# Shaping a minibinder against a glyoxalase

Our target was a glyoxalase from Solirubrobacterales, or possibly one domain of it. The site was a patch of beta strands and their neighboring loops, offering exposed backbone as well as nonpolar and polar side chains.

The target sequence: MTVFPCLKISSRDLLRFYQEAFGLRLVAVFPPEGEEVDHAQLRLGDGAIMCGTRGATEQPLGATLTYWVLPDAAAVDALYARAIAAGATSVREPYVPDYGGRECGLADPDGNGWSFGTYAGEPG

The starting binder, 64 residues long: GEYPALVVDEDGEELNVTIYDEDEDDEYSYWEEEYLFYNEDTGKYIKVTAMKYYDTLYLTPEDV

Modelled complex:
């Protein structure tokens, strides 16, 4: 059982941004070049997103929020600093949530929210 | 039709591939196929699962 967040992006430049800012790895893109992206997939750890400028991702820009689990507080702080340097917008600076650990919030240039934290969910 | 794409393996090596759908006459279709591509630069194969859903082609590469 796998869930893929599907993001609307404004341009192919967002693929580079996600790699530089958030350390995501591009694994596929169709078409491989040109103005439009029909489909791209990017991964970080066990998580992945799909995105495109058109096609099955017909939703408004900035309509998505995702939460990503990082191994520890140092990883959260480091990713936050990396993302800011690459041009992300701060939504919430790294802090210690009520449950302990670490969390931050960022927005990409298209206005999508990206939350990174150490809370790994509740066991099923 | 022809569906040119870029796929990237676990080591970060890029490969340009083309997925061919010789039977497709309808822009809106649903299918899934696995393709095996050889990367001459790395000497490795990469498996690509291609799924067509409506008018969009989805690609999932994995190393073999």

Two binder strands met this site. Strand 1 paired backbone to backbone with target Val27 and Val29, while strand 5 lay across target Phe30, His39 and Met50. Every structure and binding effect described here was computed, and none was measured.

Each step was made on the running best and compared with it. Mutations always refer to the binder.

## 1. Thr56Gln

We began in strand 5 with Thr56Gln. The threonine had formed a hydrogen bond to the backbone of target Ala56.

The mutation was predicted to improve binding and became part of the running best. Glutamine bonded to the backbones of target Asp38 and Ala56 and rested against Ala56, so its longer reach probably helped bridge the site. Further along, binder Leu59 settled against target His39, and the backbone of binder Pro61 gained a hydrogen bond to target Arg43.

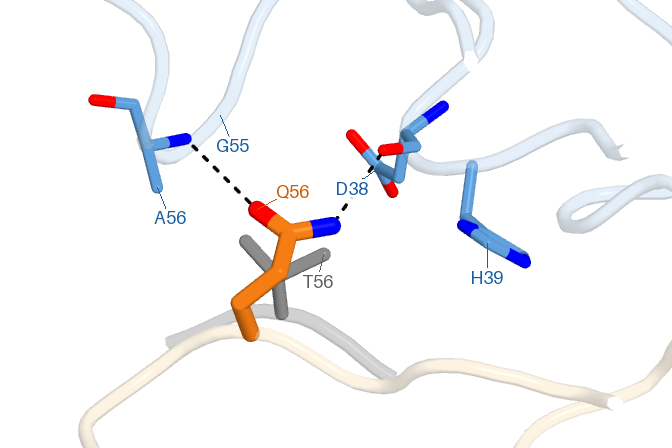
Thr56Gln, with the old side chain in gray, the new one in orange, and target Asp38, His39, Gly55 and Ala56 in blue. Only one of the repeated predictions is pictured each time, with dashes for its possible hydrogen bonds; the text counts only contacts that most of the models share.

## 2. Val7Ile and Leu59Val

Next, Val7Ile came with Leu59Val. Val7 had only grazed target Val27 and Ala28. Leu59 had leaned on target His39 and bonded through its backbone to His39 and Gln41.

The calculation disfavored the pair, and it was dropped. Ile7 met target Ala28, while Val59 kept the backbone bonds but traded its packing against His39 for target Ala28 and Phe30. That trade may have been costly, though the two mutations were not separated.

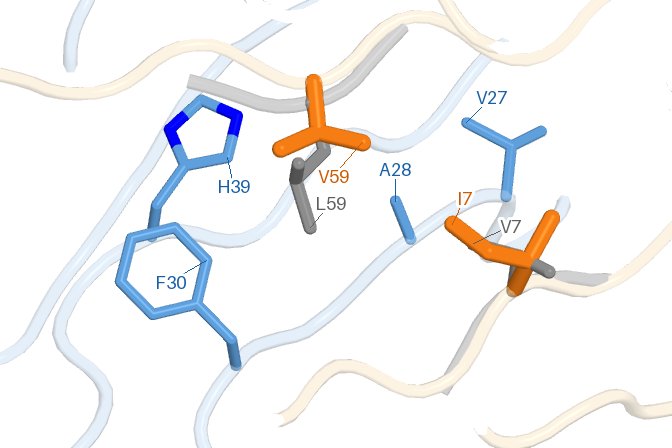
Val7Ile and Leu59Val beside target Val27, Ala28, Phe30 and His39.

## 3. Asp9Glu

Asp9Glu lengthened an acidic residue in strand 1 whose backbone had hydrogen-bonded to target Arg25.

Predicted binding was reduced, so aspartate stayed. Glutamate made the same backbone bond, but binder Pro61 lost its bond to target Arg43. The local contacts offered no explanation, although that loss might have reflected a small shift of the binder.

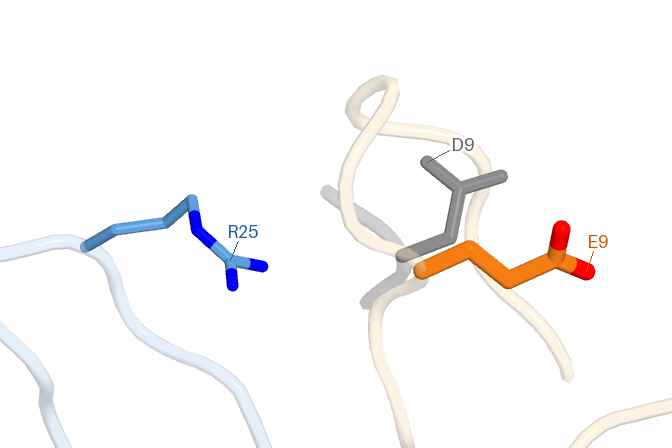
Asp9Glu with target Arg25.

## 4. Glu10Thr

In the adjoining loop, Glu10Thr replaced a residue that had only brushed target Arg25.

This was predicted to impair binding and was set aside. Threonine lay against Arg25, but binder Leu59 no longer rested on target His39, and the bond from binder Pro61 to target Arg43 disappeared. A gain at the rim apparently did not repay the losses along strand 5.

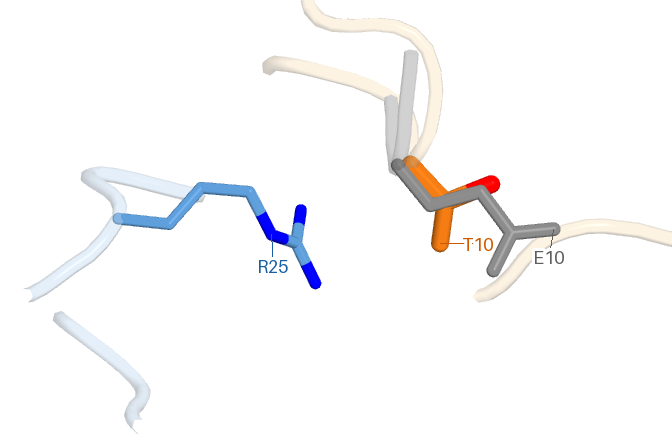
Glu10Thr next to target Arg25.

## 5. Tyr3Ile and Ala5Val

Tyr3Ile and Ala5Val introduced branched side chains at two strand 1 positions that had both touched target Phe30.

The modelled interface deteriorated, and neither was kept. Both new residues still met Phe30, but strand 5 changed its hold. Binder Tyr58 lost contact with target His39, binder Leu59 lost its backbone bond to His39 while picking up target Ala28, and binder Thr60 lost a hydrogen bond to target Gln41. Repacking around Phe30 may have unsettled that strand.

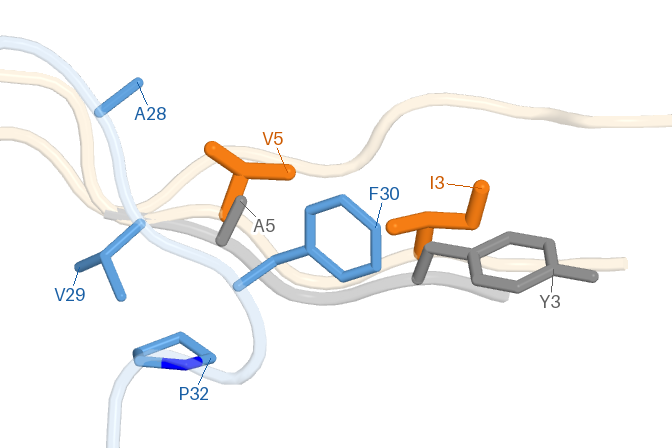
Tyr3Ile and Ala5Val near target Ala28, Val29, Phe30 and Pro32.

## 6. Gln56Lys

With Gln56Lys, a positive charge replaced the amide that had bonded to the backbones of target Asp38 and Ala56.

Lysine was disfavored by the calculation, and glutamine remained. The new side chain lay along target Gly55 and Ala56 without those bonds, and binder Pro61 let go of target Arg43. Length alone seemed insufficient here.

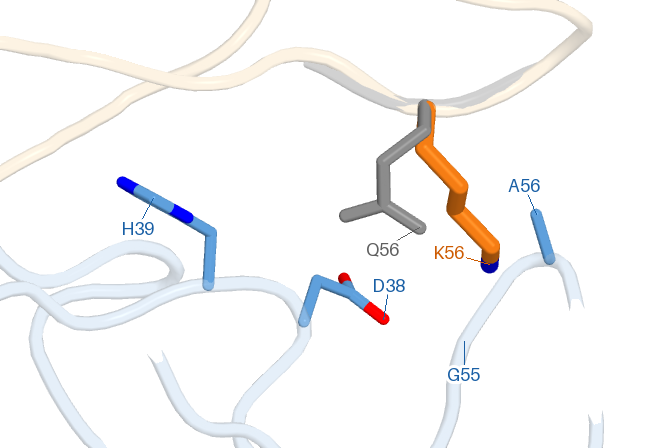
Gln56Lys among target Asp38, His39, Gly55 and Ala56.

## 7. Gln56Ser and Tyr58Ser

Gln56Ser and Tyr58Ser shortened two side chains at once. The glutamine had linked target Asp38 and Ala56, and the tyrosine had covered target His39 and Met50.

Together they were predicted to diminish binding, and the running best stood. Ser56 scarcely reached Ala56, Ser58 retained only Met50, and the bond from binder Pro61 to target Arg43 was lost. Serine was probably too short at one or both positions.

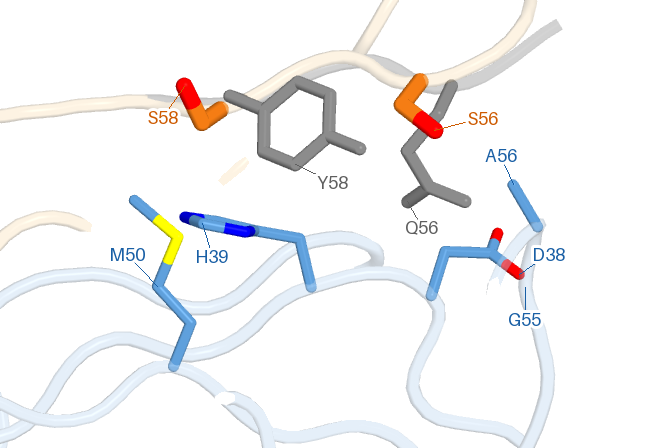
Gln56Ser and Tyr58Ser with target Asp38, His39, Met50 and Ala56.

## 8. Glu10Asp and Gln56Met

This step combined Glu10Asp, at the fringe of target Arg25, with Gln56Met, at the bridge between target Asp38 and Ala56.

Predicted binding was reduced, and both were discarded. Asp10 formed a salt bridge with Arg25. Met56 touched Ala56 but made no hydrogen bonds, and binder Pro61 again lost target Arg43. Given the other substitutions at position 56, the missing amide was a plausible cause, though Asp10 was never tried alone.

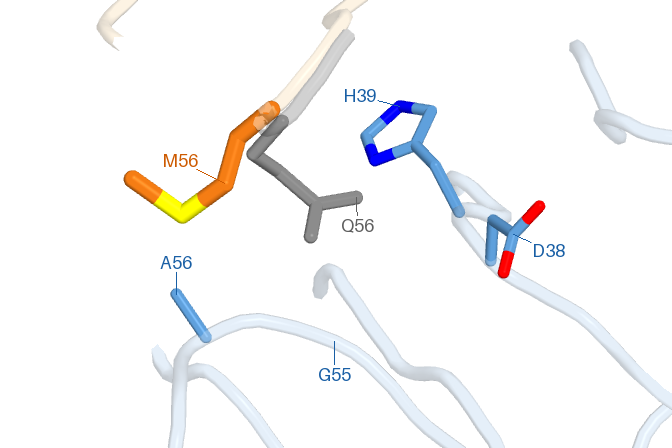
Gln56Met beside target Asp38, His39, Gly55 and Ala56.

## 9. Leu59Tyr

Leu59Tyr put an aromatic ring where leucine had rested on target His39, with its backbone bonded to His39 and Gln41.

The calculation strongly disfavored it, so leucine stayed. The binder could no longer be placed reliably, which left us no contacts to interpret. The ring may have been too bulky for a position held so close to the target.

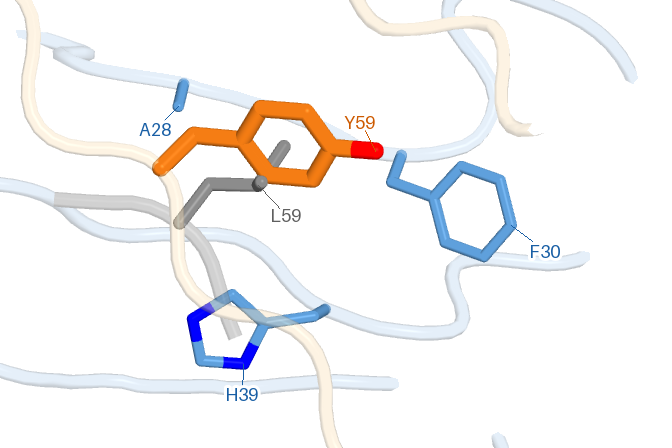
Leu59Tyr with target Ala28, Phe30 and His39.

## 10. Val8Trp

Val8Trp put an aromatic side chain into strand 1. Valine had contacted target Leu26 and Val27 and paired with the backbone of Val27.

Tryptophan was predicted to boost binding and joined the running best. It preserved the pairing and spread across target Leu26, Val27, Ala28 and Val29, while binder Val7 closed onto Ala28. Covering more of this nonpolar stretch was the likely benefit.

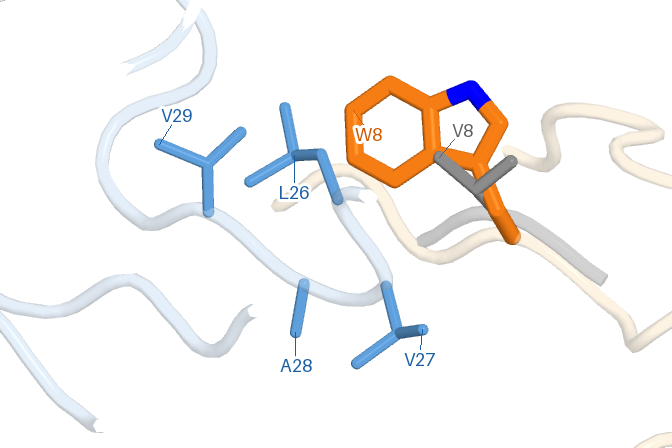
Val8Trp with target Leu26, Val27, Ala28 and Val29.

## 11. Leu6Ala and Asp55Ser

Then came Leu6Ala and Asp55Ser. Leu6 had paired with the backbone of target Val29 and nestled against Val29 and Pro32. Asp55, in a loop, had no lasting contact with the target.

The modelled interface deteriorated, and the pair was left behind. Ala6 held the backbone bond but lost the packing, and Ser55 remained unengaged. Binder Gln56 gained packing against target Ala56, while binder Pro61 lost target Arg43. Uncovering Val29 and Pro32 seemed the likeliest cost, although the loop mutation could have contributed.

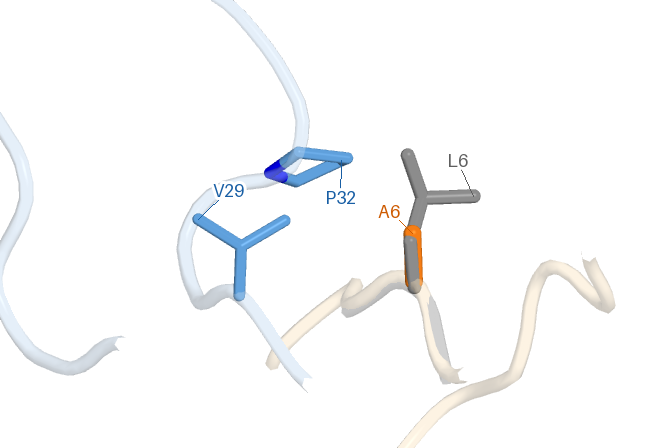
Leu6Ala near target Val29 and Pro32.

## 12. Asn16Tyr

Asn16Tyr took us to strand 2, where asparagine had made no persistent contact with the target.

Predicted binding was essentially unchanged, and the mutation was not adopted. Tyrosine did reach target Pro32. Perhaps it added little because binder Pro4 and Leu6 already touched that proline.

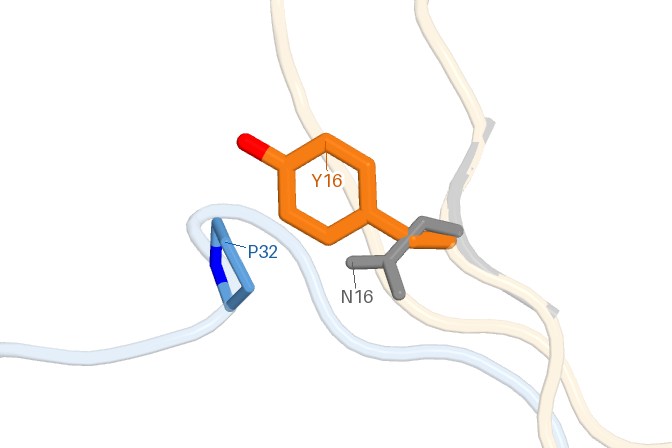
Asn16Tyr beside target Pro32.

## 13. Asp9Glu

Asp9Glu returned, now in a running best that carried Trp8. Here the aspartate had no stable partner on the target.

This time the mutation was predicted to impair binding severely, and it was again dropped. No dependable bound arrangement emerged, and the contacts did not explain why. Compared with step 3, the result suggested that a mutation's cost could depend on its neighbors.

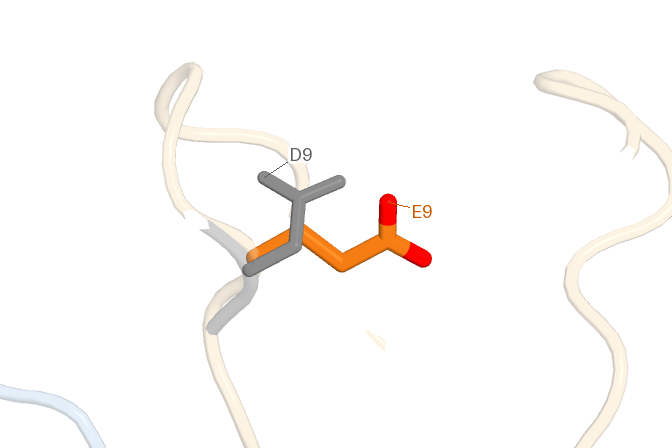
Asp9Glu, with no target residue near enough to be drawn.

## 14. Leu6Lys and Thr60Asn

Leu6Lys and Thr60Asn altered both contacting strands. Leu6 had lain against target Val29 and Pro32, and Thr60 had hydrogen-bonded to target Gln41.

The calculation favored the pair, and both entered the running best. Lys6 kept the packing and the backbone bond to Val29 while adding a salt bridge to target Glu33. Its hydrocarbon stem apparently stood in for leucine. Asn60 bonded to target Arg43 as well as Gln41. Either new polar contact, or both, could have supplied the gain.

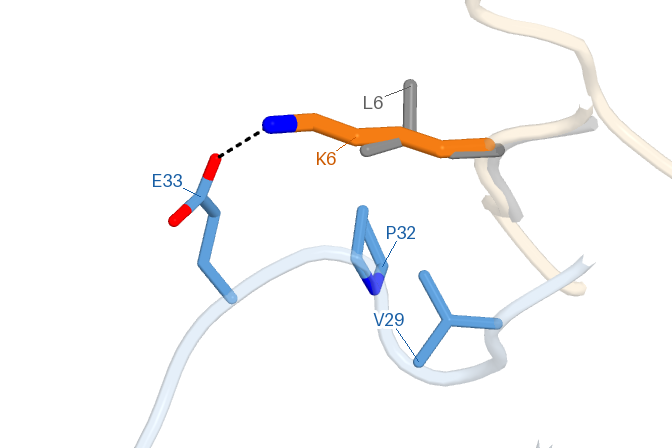
Leu6Lys with target Val29, Pro32 and Glu33.

## 15. Leu57Ser

Leu57Ser placed a small polar residue in strand 5, where leucine had sat against target Phe30.

Predicted binding was sharply reduced, and leucine was retained. The model gave no trustworthy placement for this variant. Serine probably removed nonpolar cover from Phe30, though it might also have disturbed the binder's own fold.

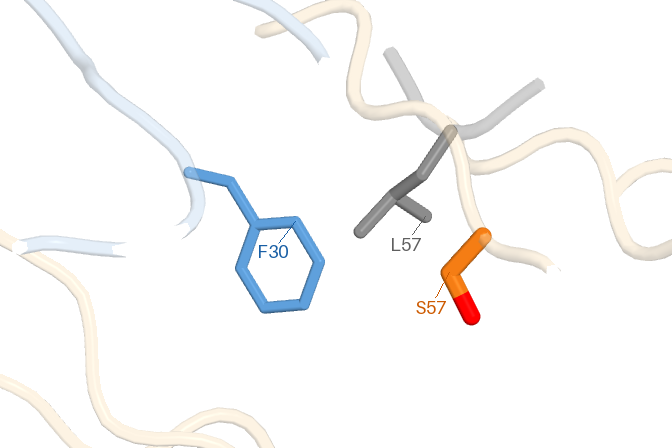
Leu57Ser next to target Phe30.

## 16. Gln56Lys and Leu59Phe

Gln56Lys reappeared alongside Leu59Phe. Glutamine had bonded to the backbones of target Asp38 and Ala56, and leucine had leaned on target His39.

The modelled interface deteriorated greatly, so neither was carried forward. Lys56 touched target Gly55 and Ala56 without hydrogen bonding. Phe59 contacted target Phe30 and His39 and kept the backbone bonds to His39 and Gln41. Lysine alone had cost less in an earlier design, so the ring may have added strain, although its contacts showed no obvious defect.

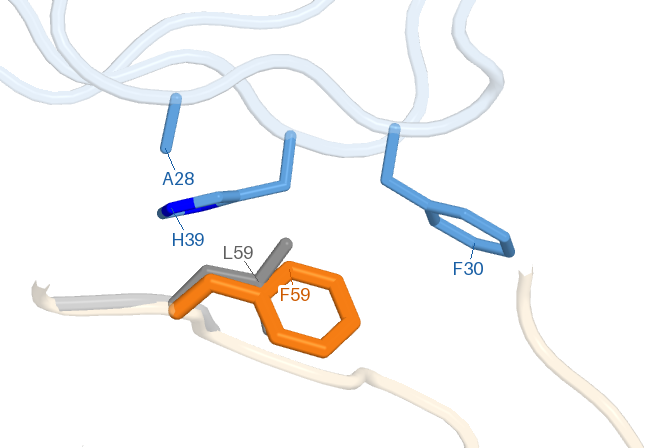
Leu59Phe among target Ala28, Phe30 and His39.

## 17. Tyr58Ser

Tyr58Ser, now on its own, removed the ring that had spanned target His39 and Met50.

It was predicted to diminish binding markedly, and tyrosine stayed. Serine kept contact with His39 but lost Met50, and binder Gln56 lost its bond to the backbone of target Asp38. The ring probably both filled this space and helped position the nearby glutamine.

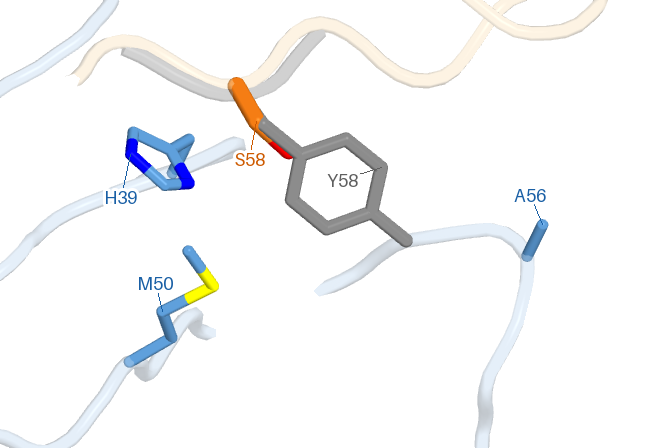
Tyr58Ser with target His39, Met50 and Ala56.

## What this target wanted

The overall best was the design from step 14, carrying Leu6Lys, Val8Trp, Thr56Gln and Thr60Asn. Its predicted binding was greatly improved over the start, and its interface was modelled with confidence.

Its sequence: GEYPAKVWDEDGEELNVTIYDEDEDDEYSYWEEEYLFYNEDTGKYIKVTAMKYYDQLYLNPEDV

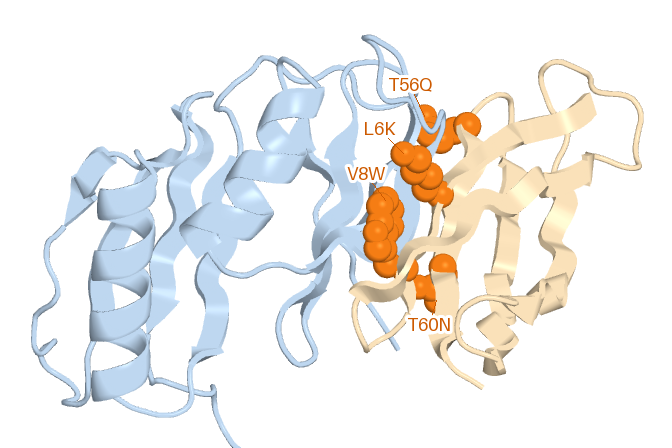
The whole final complex, with the target in pale blue, the binder in pale orange, and side chains that differ from the start as orange spheres.

The predictions favored two binder strands held by backbone hydrogen bonds, with binder Tyr3, Ala5 and Leu57 gathered around target Phe30. In strand 1, they favored a large aromatic side chain at position 8, covering target Leu26 through Val29. Position 6 suited a side chain long enough to reach target Val29 and Pro32. Lysine there also reached target Glu33, and was favored together with an asparagine at position 60 that engaged target Gln41 and Arg43.

In strand 5, the calculations preferred glutamine at position 56 for bonding to the target backbone, tyrosine at 58 across target His39 and Met50, and leucine at 59 against His39. Binder Pro61 lay on target Val27 and Ala28, and its backbone bond to Arg43 vanished in many disfavored variants.

The predictions argued against serine at 57 or 58, against giving up the amide at 56, and against glutamate at 9. Every variant that replaced Leu59 was also disfavored, most strongly those with an aromatic ring there. Extra contacts at the rim, with target Arg25 or Pro32, brought no predicted gain in the variants tried. The favored steps added contacts while preserving the central ones.